Student: How can a small helical binder cover greasy, aromatic side chains while also satisfying the polar groups and exposed backbone among them? That is the problem posed by this site on Arl_C07, a Paramecium protein.

The target sequence is: MGNPFSKFFSRQKSQILINGLDAAGKSTILNQLKLGTVETLQIGIGYQQKKLETKFFNIFSWTIQGPNGIRLIWKHLYETSQALILVVDLTDKERMEEIQKWLEYCLIDNKRNNLPLLIYANKIDLAQFNYDDLVSELKFEKFSNNWHIQPCCAITREGLEDGITWILQQIK

The starting minibinder, 65 residues long, is: MSKEEYRRYVAEKNVSKKTEEQKESIKELAKSLIPFLEDVVEETGDEDAIELLEFFRALLEVISE

Computed backbone of the complex, before any changes:
């Protein structure tokens, strides 16, 4: 496959939404991609946006206090995003159910089953990666998205570029 | 202090600590969210959408001054 960035030179920047806990490595991934400038913006009613701004695309992350902000902001972000990234901590099995419920809310309840979905299965330095276990735990059979699971270690950057290359190839 | 005065006070506090790049980012966000929230309010009357709409309108107004 050719250079995945070349198709963006003459068009508006693609918007990629990233979700996951900071403890799962979301902020570390944004910083370690080294593709652009990472900016954090606090907006005074309990909203924080973290943005990796690059020449060709933006990756957005949101932290939102309270359920009402989550409902409305996420709906808007799904409608304006061209792809989704979810960061999963391979060492934190207890959070998998919460992550799975978020996937159902995002993809099924909000009808975003048409977006490419990248899963960064993070912390392969600390935990064994098992593809079939992750597929089963997150119940990927329920989703019709074009999805890709990328094992990675955010601290060392292993796997990060492969994941980004895949997701940019999915964005038209 | 009225609701409107309080919203403006909060918006001014938010904007006063921001760089020009951050203000531009807030402006872009508000311009994206406001039409969406207006549609939600018109269709449902959702009280949370009303509060968010008025907040982002206040932010945009302060930044545009």
């Amino acid at each position: 496959m050719g250079n995945p960035f070349s198709k963006f030179f003459s068009r508006q920047k693609s918007q990629i939404l990233i979700n996951g806990l900071d403890a799962a490595g979301k902020s570390t991934i944004l910083n370690q991609l080294k593709l652009g400038t990472v900016e954090t913006l606090q907006i005074g009613i309990g909203y924080q946006q973290k943005k990796l701004e690059t020449k060709f695309f933006n990756i957005f992350s949101w932290t939102i206090q309270g359920p009402n902000g989550i409902r409305l902001i996420w709906k808007h972000l799904y409608e304006t995003s061209q792809a989704l990234i979810l960061v999963v901590d391979l060492t934190d099995k207890e959070r998998m159910e919460e992550i799975q419920k978020w996937l159902e809310y995002c993809l099924i309840d909000n009808k975003r089953n048409n977006l490419p979905l990248l899963i960064y299965a993070n912390k392969i330095d600390l935990a064994q990666f098992n593809y079939d276990d992750l597929v089963s735990e997150l119940k990927f059979e329920k989703f019709s998205n074009n999805w890709h699971i990328q094992p990675c270690c955010a601290i060392t950057r292993e796997g990060l570029e492969d994941g980004i290359t895949w997701i940019l190839q999915q964005i038209k | 202090m009225s609701k409107e005065e309080y919203r403006r006070y909060v918006a001014e506090k938010n904007v006063s600590k921001k760089t020009e790049e951050q203000k531009e980012s807030i402006k872009e966000l508000a311009k994206s969210l406001i039409p969406f929230l207006e549609d939600v309010v018109e269709e449902t009357g959702d009280e949370d959408a009303i509060e968010l709409l008025e907040f982002f309108r206040a932010l945009l107004e302060v930044i545009s001054e």

Tutor: The binder's second and third helices lie against target strands and a helical stretch from Leu72 to Thr80. All structures and outcomes here are computed, so the verdicts reflect predicted interface scores and no measured affinity. Each trial mutates the best binder so far, called the template.

Student: What does p.Phe36Tyr do in the first trial?

Tutor: It is predicted to be neutral, so the template stays. Phe36, in the second helix, rests against target Leu72, Lys75 and His76. Tyrosine adds a hydroxyl to that ring, but the variant's placement is too uncertain to say what it touches.

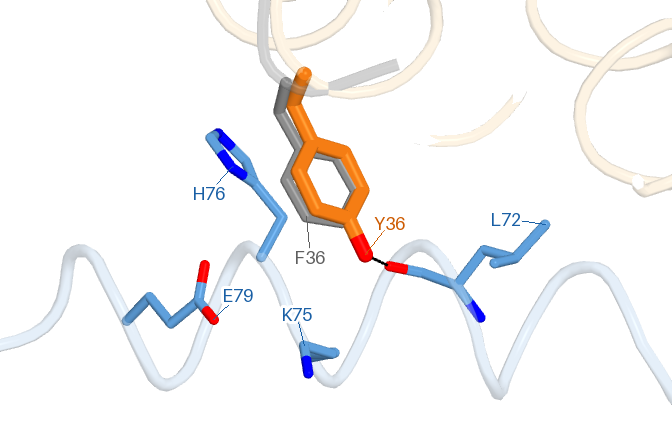
The p.Phe36Tyr mutation beside target Leu72, Lys75, His76 and Glu79, with the old side chain gray, the new one orange and target residues blue. These views use one predicted model apiece and draw its polar contacts as dashes; only those that persist from model to model count as bonds in the text.

Student: And p.Asn14Gln + p.Ile26Asn + p.Leu33Ile + p.Leu59Arg?

Tutor: That set is inferior by the score. In the template, Asn14 hydrogen-bonds to the target's Gly44 backbone, while Ile26 meets its Leu41, Leu33 meets its His76 and Leu59 grazes its Ile43. Making greasy positions polar may cost packing, but no reliable pose emerges and no single mutation can be blamed.

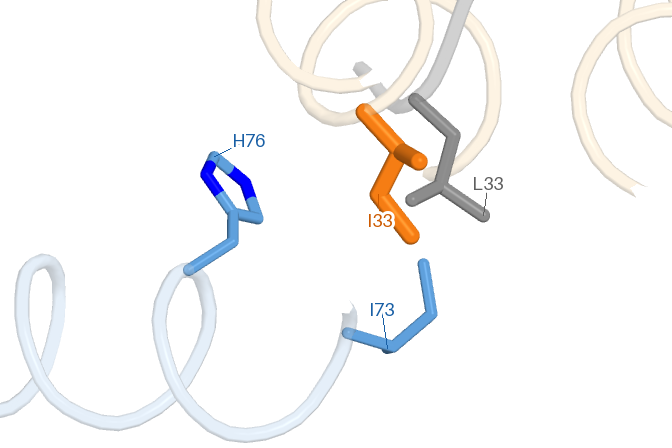
The p.Leu33Ile mutation with target Ile73 and His76.

Student: What about p.Leu33Phe alone?

Tutor: It is predicted to stabilize the complex greatly, and becomes the template. From the second helix, leucine packs only against target His76, whereas phenylalanine also reaches Trp62, Ile73 and Leu77. The broad ring probably fills a hydrophobic hollow between strand and helix. The backbone of binder Ser32 also gains a hydrogen bond to His76.

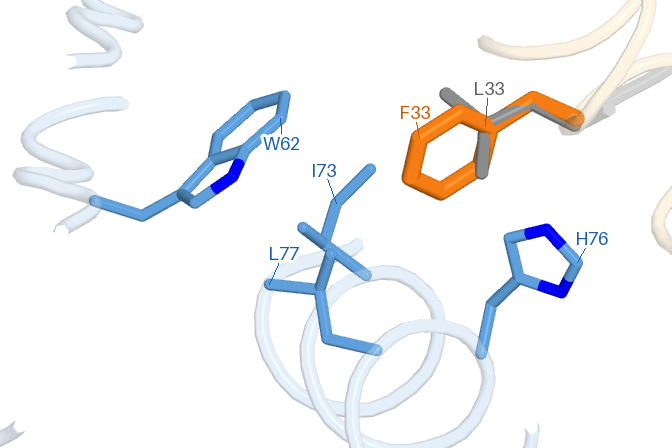
The p.Leu33Phe mutation among target Trp62, Ile73, His76 and Leu77.

Student: How does p.Ile26Leu fare, earlier in that helix?

Tutor: It is expected to help, and is carried forward. Leucine keeps the contact with target Leu41 and adds Ile43, whose backbone now hydrogen-bonds with binder Asn14. The two side chains are the same size, so branching farther from the backbone seems to suit this strand.

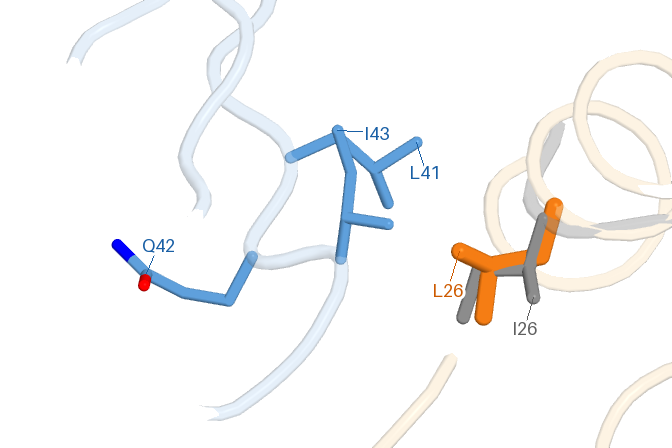
The p.Ile26Leu mutation with target Leu41, Gln42 and Ile43.

Student: Next is p.Glu21Pro + p.Leu37Ile + p.Ala49Pro + p.Phe55Met.

Tutor: This is expected to be a much weaker binder. Position 55, in the third helix, trades target Ile43 and Gly44 for Tyr47, and binder Leu52 loses target Gly69 and Leu72. Positions 37 and 49 stop brushing Leu72. Glu21's like-charge pairing with target Glu39 disappears, but prolines may strain both helices. These effects cannot be separated.

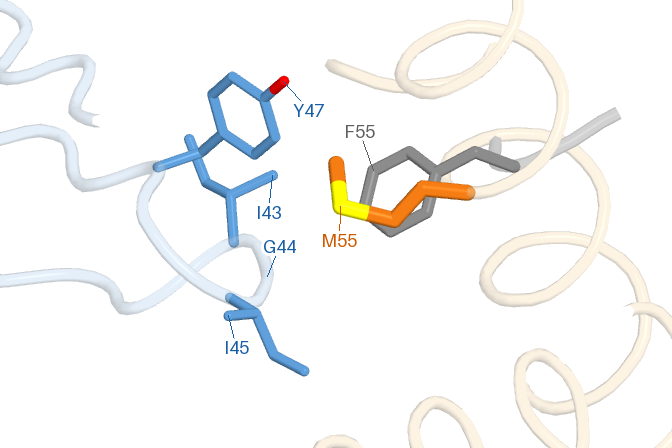
The p.Phe55Met mutation with target Ile43, Gly44, Ile45 and Tyr47.

Student: What happens with p.Asn14Ser + p.Leu26Arg + p.Phe33Asp + p.Phe36Tyr?

Tutor: The combination is predicted to be strongly deleterious, and its pose is unreliable. Charges replace Leu26 and Phe33, which both cover hydrophobic target surface, and serine shortens the side chain at 14 that reaches the target's backbone. The cost of burying charge is a plausible cause, though nothing isolates it.

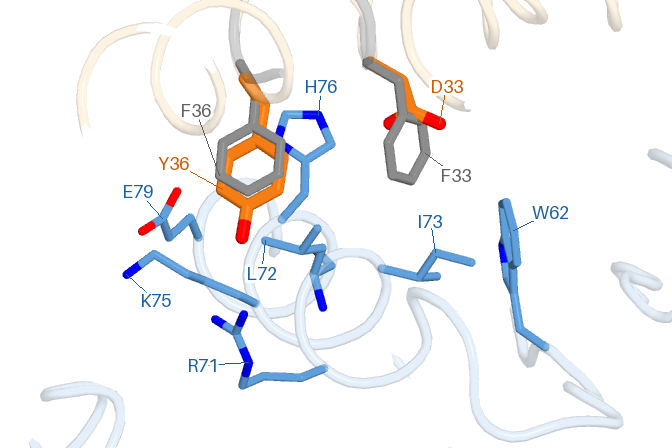
The p.Phe33Asp + p.Phe36Tyr mutations, laid onto the template's pose, near target Trp62, Leu72, Ile73 and His76.

Student: And p.Ala49Gly, in the third helix?

Tutor: By the score it is on a par with the template, which stays. Alanine and glycine both only skim target Leu72, so the methyl group apparently matters little. New contacts from binder Leu37 to Leu72 and from binder Phe55 to target Ile45 bring no net gain.

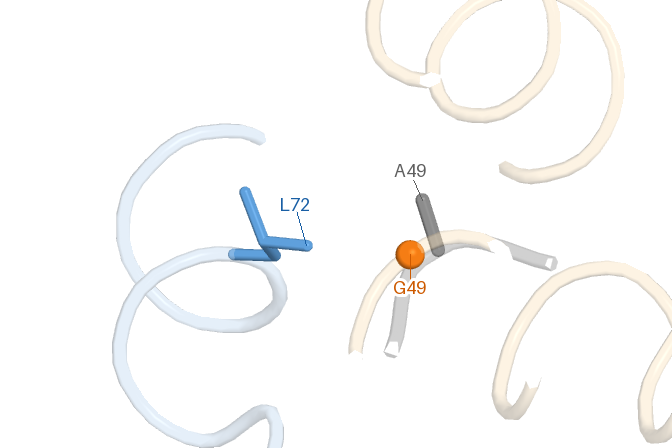
The p.Ala49Gly mutation near target Leu72.

Student: What does p.Ser32Met do?

Tutor: It is expected to hurt badly. Ser32, in the second helix, hydrogen-bonds to target His76 through both side chain and backbone. Methionine loses those bonds and hardly reaches the histidine, while binder Val40 comes off target Leu72. This spot seems to need a polar partner more than hydrophobic bulk.

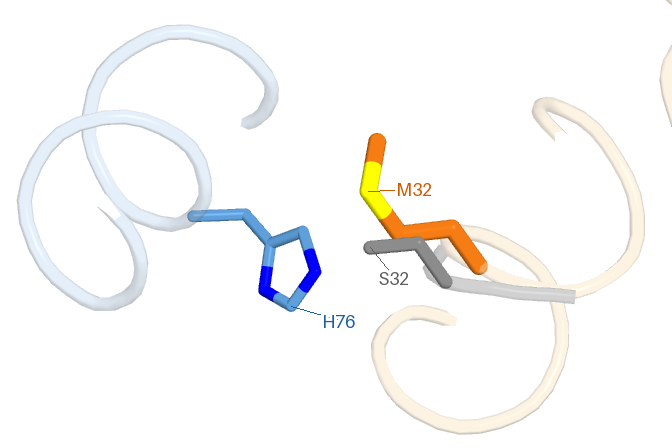
The p.Ser32Met mutation beside target His76.

Student: And going back with p.Phe33Leu?

Tutor: The reversal is far inferior by the score. Leucine retains target Ile73 and His76 but gives up Trp62 and Leu77, and binder Asp48 and Leu52 leave target Gly69. That supports the idea that the ring's reach matters.

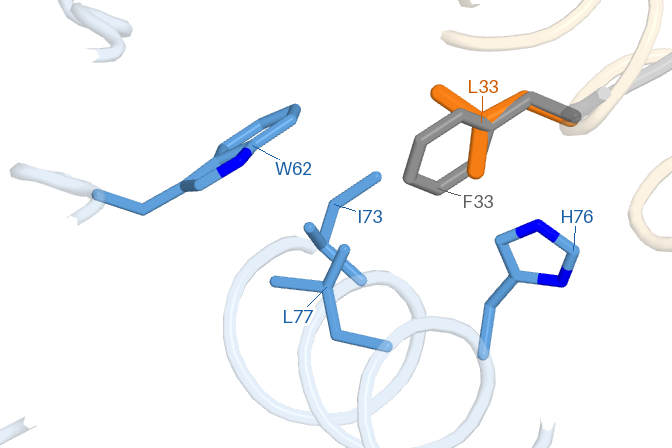
The p.Phe33Leu mutation among target Trp62, Ile73, His76 and Leu77.

Student: How about p.Phe36Gln?

Tutor: It is predicted to destabilize the complex severely. No trustworthy pose shows where glutamine goes, but a flexible polar amide is presumably a poor substitute for a ring lying against target Leu72, Lys75 and His76.

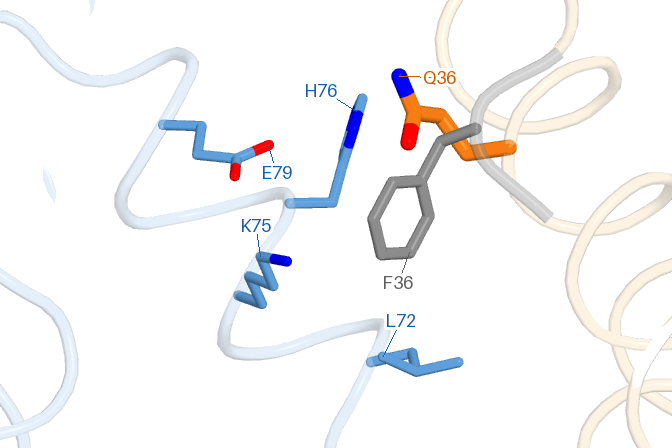
The p.Phe36Gln mutation with target Leu72, Lys75, His76 and Glu79.

Student: What is the verdict on p.Phe33Val?

Tutor: A much weaker binder is expected, again without a dependable pose. Valine is hydrophobic, but probably too short to span the space from target Trp62 to Leu77, and its branching close to the backbone is less comfortable in a helix.

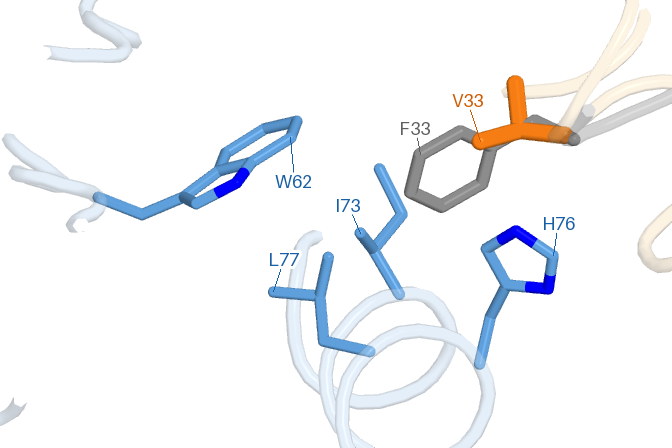
The p.Phe33Val mutation among target Trp62, Ile73, His76 and Leu77.

Student: And p.Asp48Leu, in the third helix?

Tutor: That is predicted to be highly deleterious. Aspartate sits against the target's loop at Asn68 and Gly69, while leucine lies on Tyr47 and Leu72 in a shifted pose. Far away, binder Lys18 loses its packing on target Leu41 and its hydrogen bond to the Gln42 backbone. The new greasy contact may come at the expense of the overall fit.

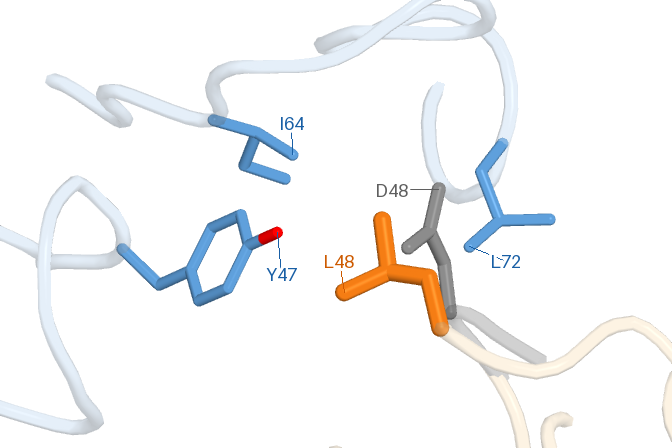
The p.Asp48Leu mutation with target Tyr47, Ile64 and Leu72, the old binder laid onto the new pose.

Student: What about p.Phe33Met?

Tutor: It is expected to hurt greatly. Like leucine, methionine touches target Ile73 and His76 but misses Trp62 and Leu77. A long, flexible chain apparently cannot stand in for a flat aromatic face.

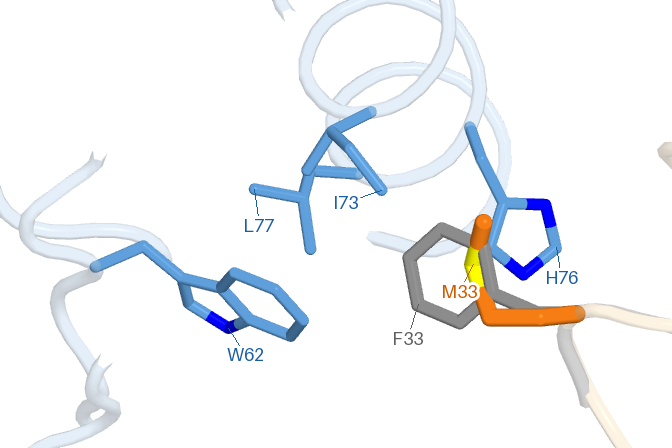
The p.Phe33Met mutation among target Trp62, Ile73, His76 and Leu77.

Student: How does p.Leu26Trp turn out?

Tutor: By the score it is far inferior. Tryptophan keeps target Leu41 but loses Ile43, and the binder shifts. Binder Lys18 swaps its hold on Leu41 and the Gln42 backbone for a salt bridge to target Glu39. The indole is probably too bulky for the original seating.

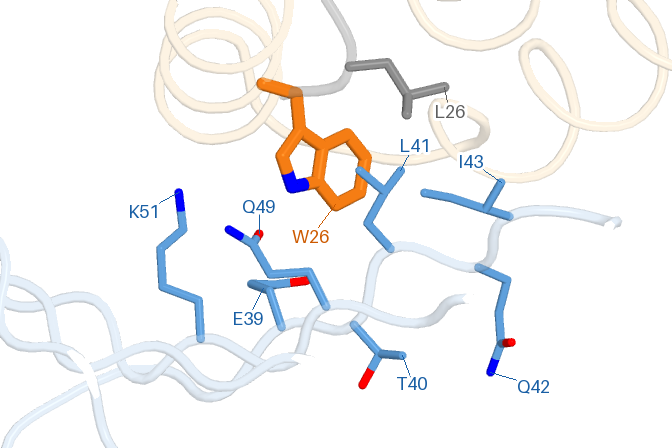
The p.Leu26Trp mutation near target Glu39, Leu41, Gln42 and Ile43.

Student: And p.Glu4Asp + p.Ser25Gln + p.Phe33Leu + p.Phe36Tyr?

Tutor: Together they are predicted to destabilize the complex substantially. Position 4 has no lasting target contact either way. Gln25 gains a hydrogen bond to target Glu39 and Tyr36 one to the Leu72 backbone, but Leu33 again misses Trp62 and Leu77. Since p.Phe33Leu is very costly alone, it could account for the result.

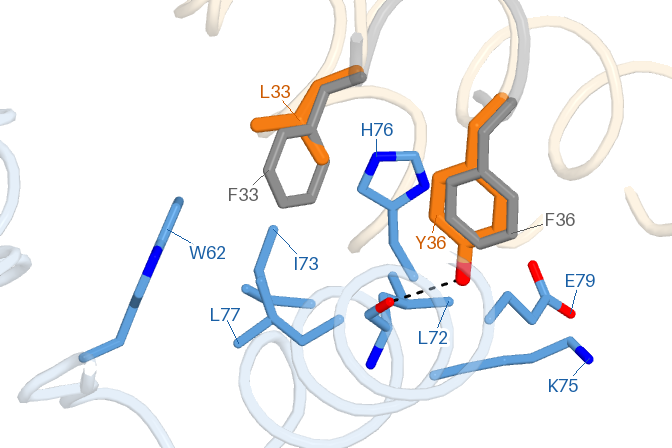
The p.Phe36Tyr + p.Phe33Leu mutations near target Trp62, Leu72, Ile73, His76 and Leu77.

Student: What does p.Phe36Leu give?

Tutor: It gives what is expected to be a far weaker binder. Leucine still meets target Leu72 and His76, but not Lys75. Binder Ser32 loses its backbone bond to His76, and binder Leu52 leaves target Gly69 and Leu72. The ring may help seat both helices.

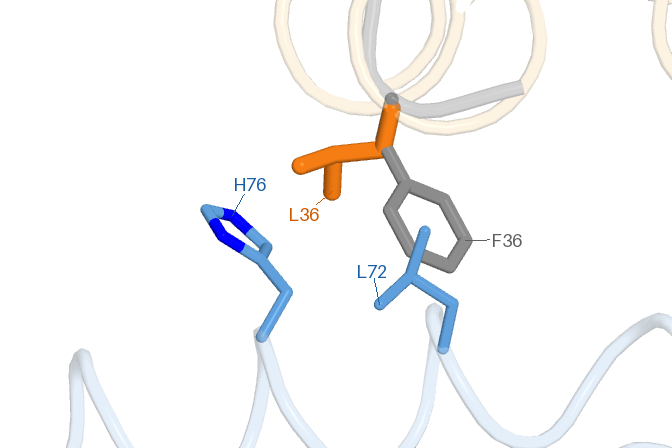
The p.Phe36Leu mutation with target Leu72 and His76, the old binder laid onto the new pose.

Student: And p.Val10Asn + p.Lys13Gln + p.Ser32Asp + p.Phe36Tyr?

Tutor: This set is predicted to be neutral, leaving the template unchanged. Positions 10 and 13, in the first helix, make no persistent target contact. Asp32 lacks serine's backbone bond but still hydrogen-bonds to target His76 and packs against it. Tyr36 gives up target Lys75 and bonds to the Leu72 backbone. Both substitutions seem tolerated, although gains and losses could cancel.

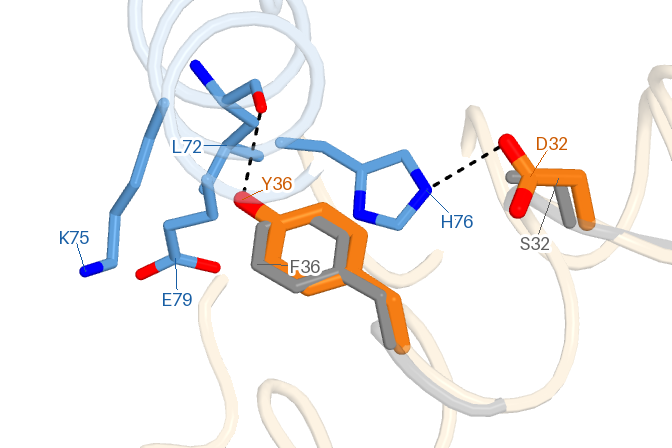
The p.Phe36Tyr + p.Ser32Asp mutations near target Leu72, Lys75, His76 and Glu79.

Student: What about p.Val10Asp + p.Glu21Ala + p.Glu28Arg + p.Phe36Tyr?

Tutor: It is superior by the score, and becomes the template. Tyr36 packs on target Leu72 and His76, losing Lys75 but bonding to the Leu72 backbone. Ala21 removes a negative charge near target Glu39, which may ease repulsion. Positions 10 and 28 have no stable target contact before or after. No mutation can take sole credit, and p.Phe36Tyr alone is predicted to be neutral in the starting binder.

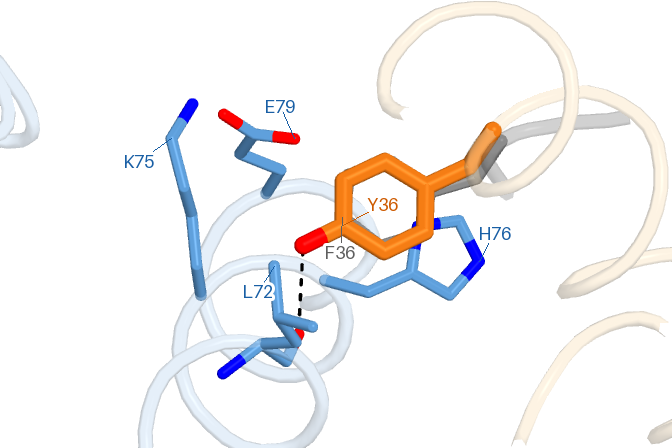
The p.Phe36Tyr mutation with target Leu72, Lys75, His76 and Glu79.

Student: Which design is best overall?

Tutor: That last one, which carries p.Val10Asp + p.Glu21Ala + p.Ile26Leu + p.Glu28Arg + p.Leu33Phe + p.Phe36Tyr. It is far superior to the start by the score, and its interface is confidently predicted.

Its sequence is: MSKEEYRRYDAEKNVSKKTEAQKESLKRLAKSFIPYLEDVVEETGDEDAIELLEFFRALLEVISE

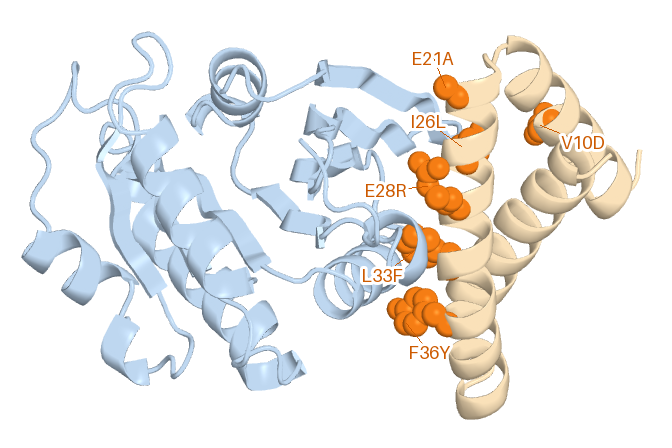
The whole final complex, with the target pale blue, the binder pale orange and side chains that differ from the start as orange spheres.

Student: So what does this target want from a binder?

Tutor: The predictions favor a second helix with phenylalanine at 33, reaching target Trp62, Ile73, His76 and Leu77, and phenylalanine or tyrosine at 36, over Leu72 and His76. They favor leucine at 26 against target Leu41 and Ile43, and a small hydrogen-bonding residue at 32 for His76. Around this core, binder Asn14 and Lys18 bond to the target's strand backbone, Leu29, Val40, Leu52 and Phe55 add hydrophobic cover, and Asp48 meets the loop, though most of these are not tested singly.

The predictions argue against nonaromatic residues at 33 or 36, tryptophan at 26, methionine at 32 and leucine at 48. More tentatively, since the evidence comes from combined mutations, they disfavor charges on the hydrophobic face, prolines in the helices and an acidic side chain near target Glu39.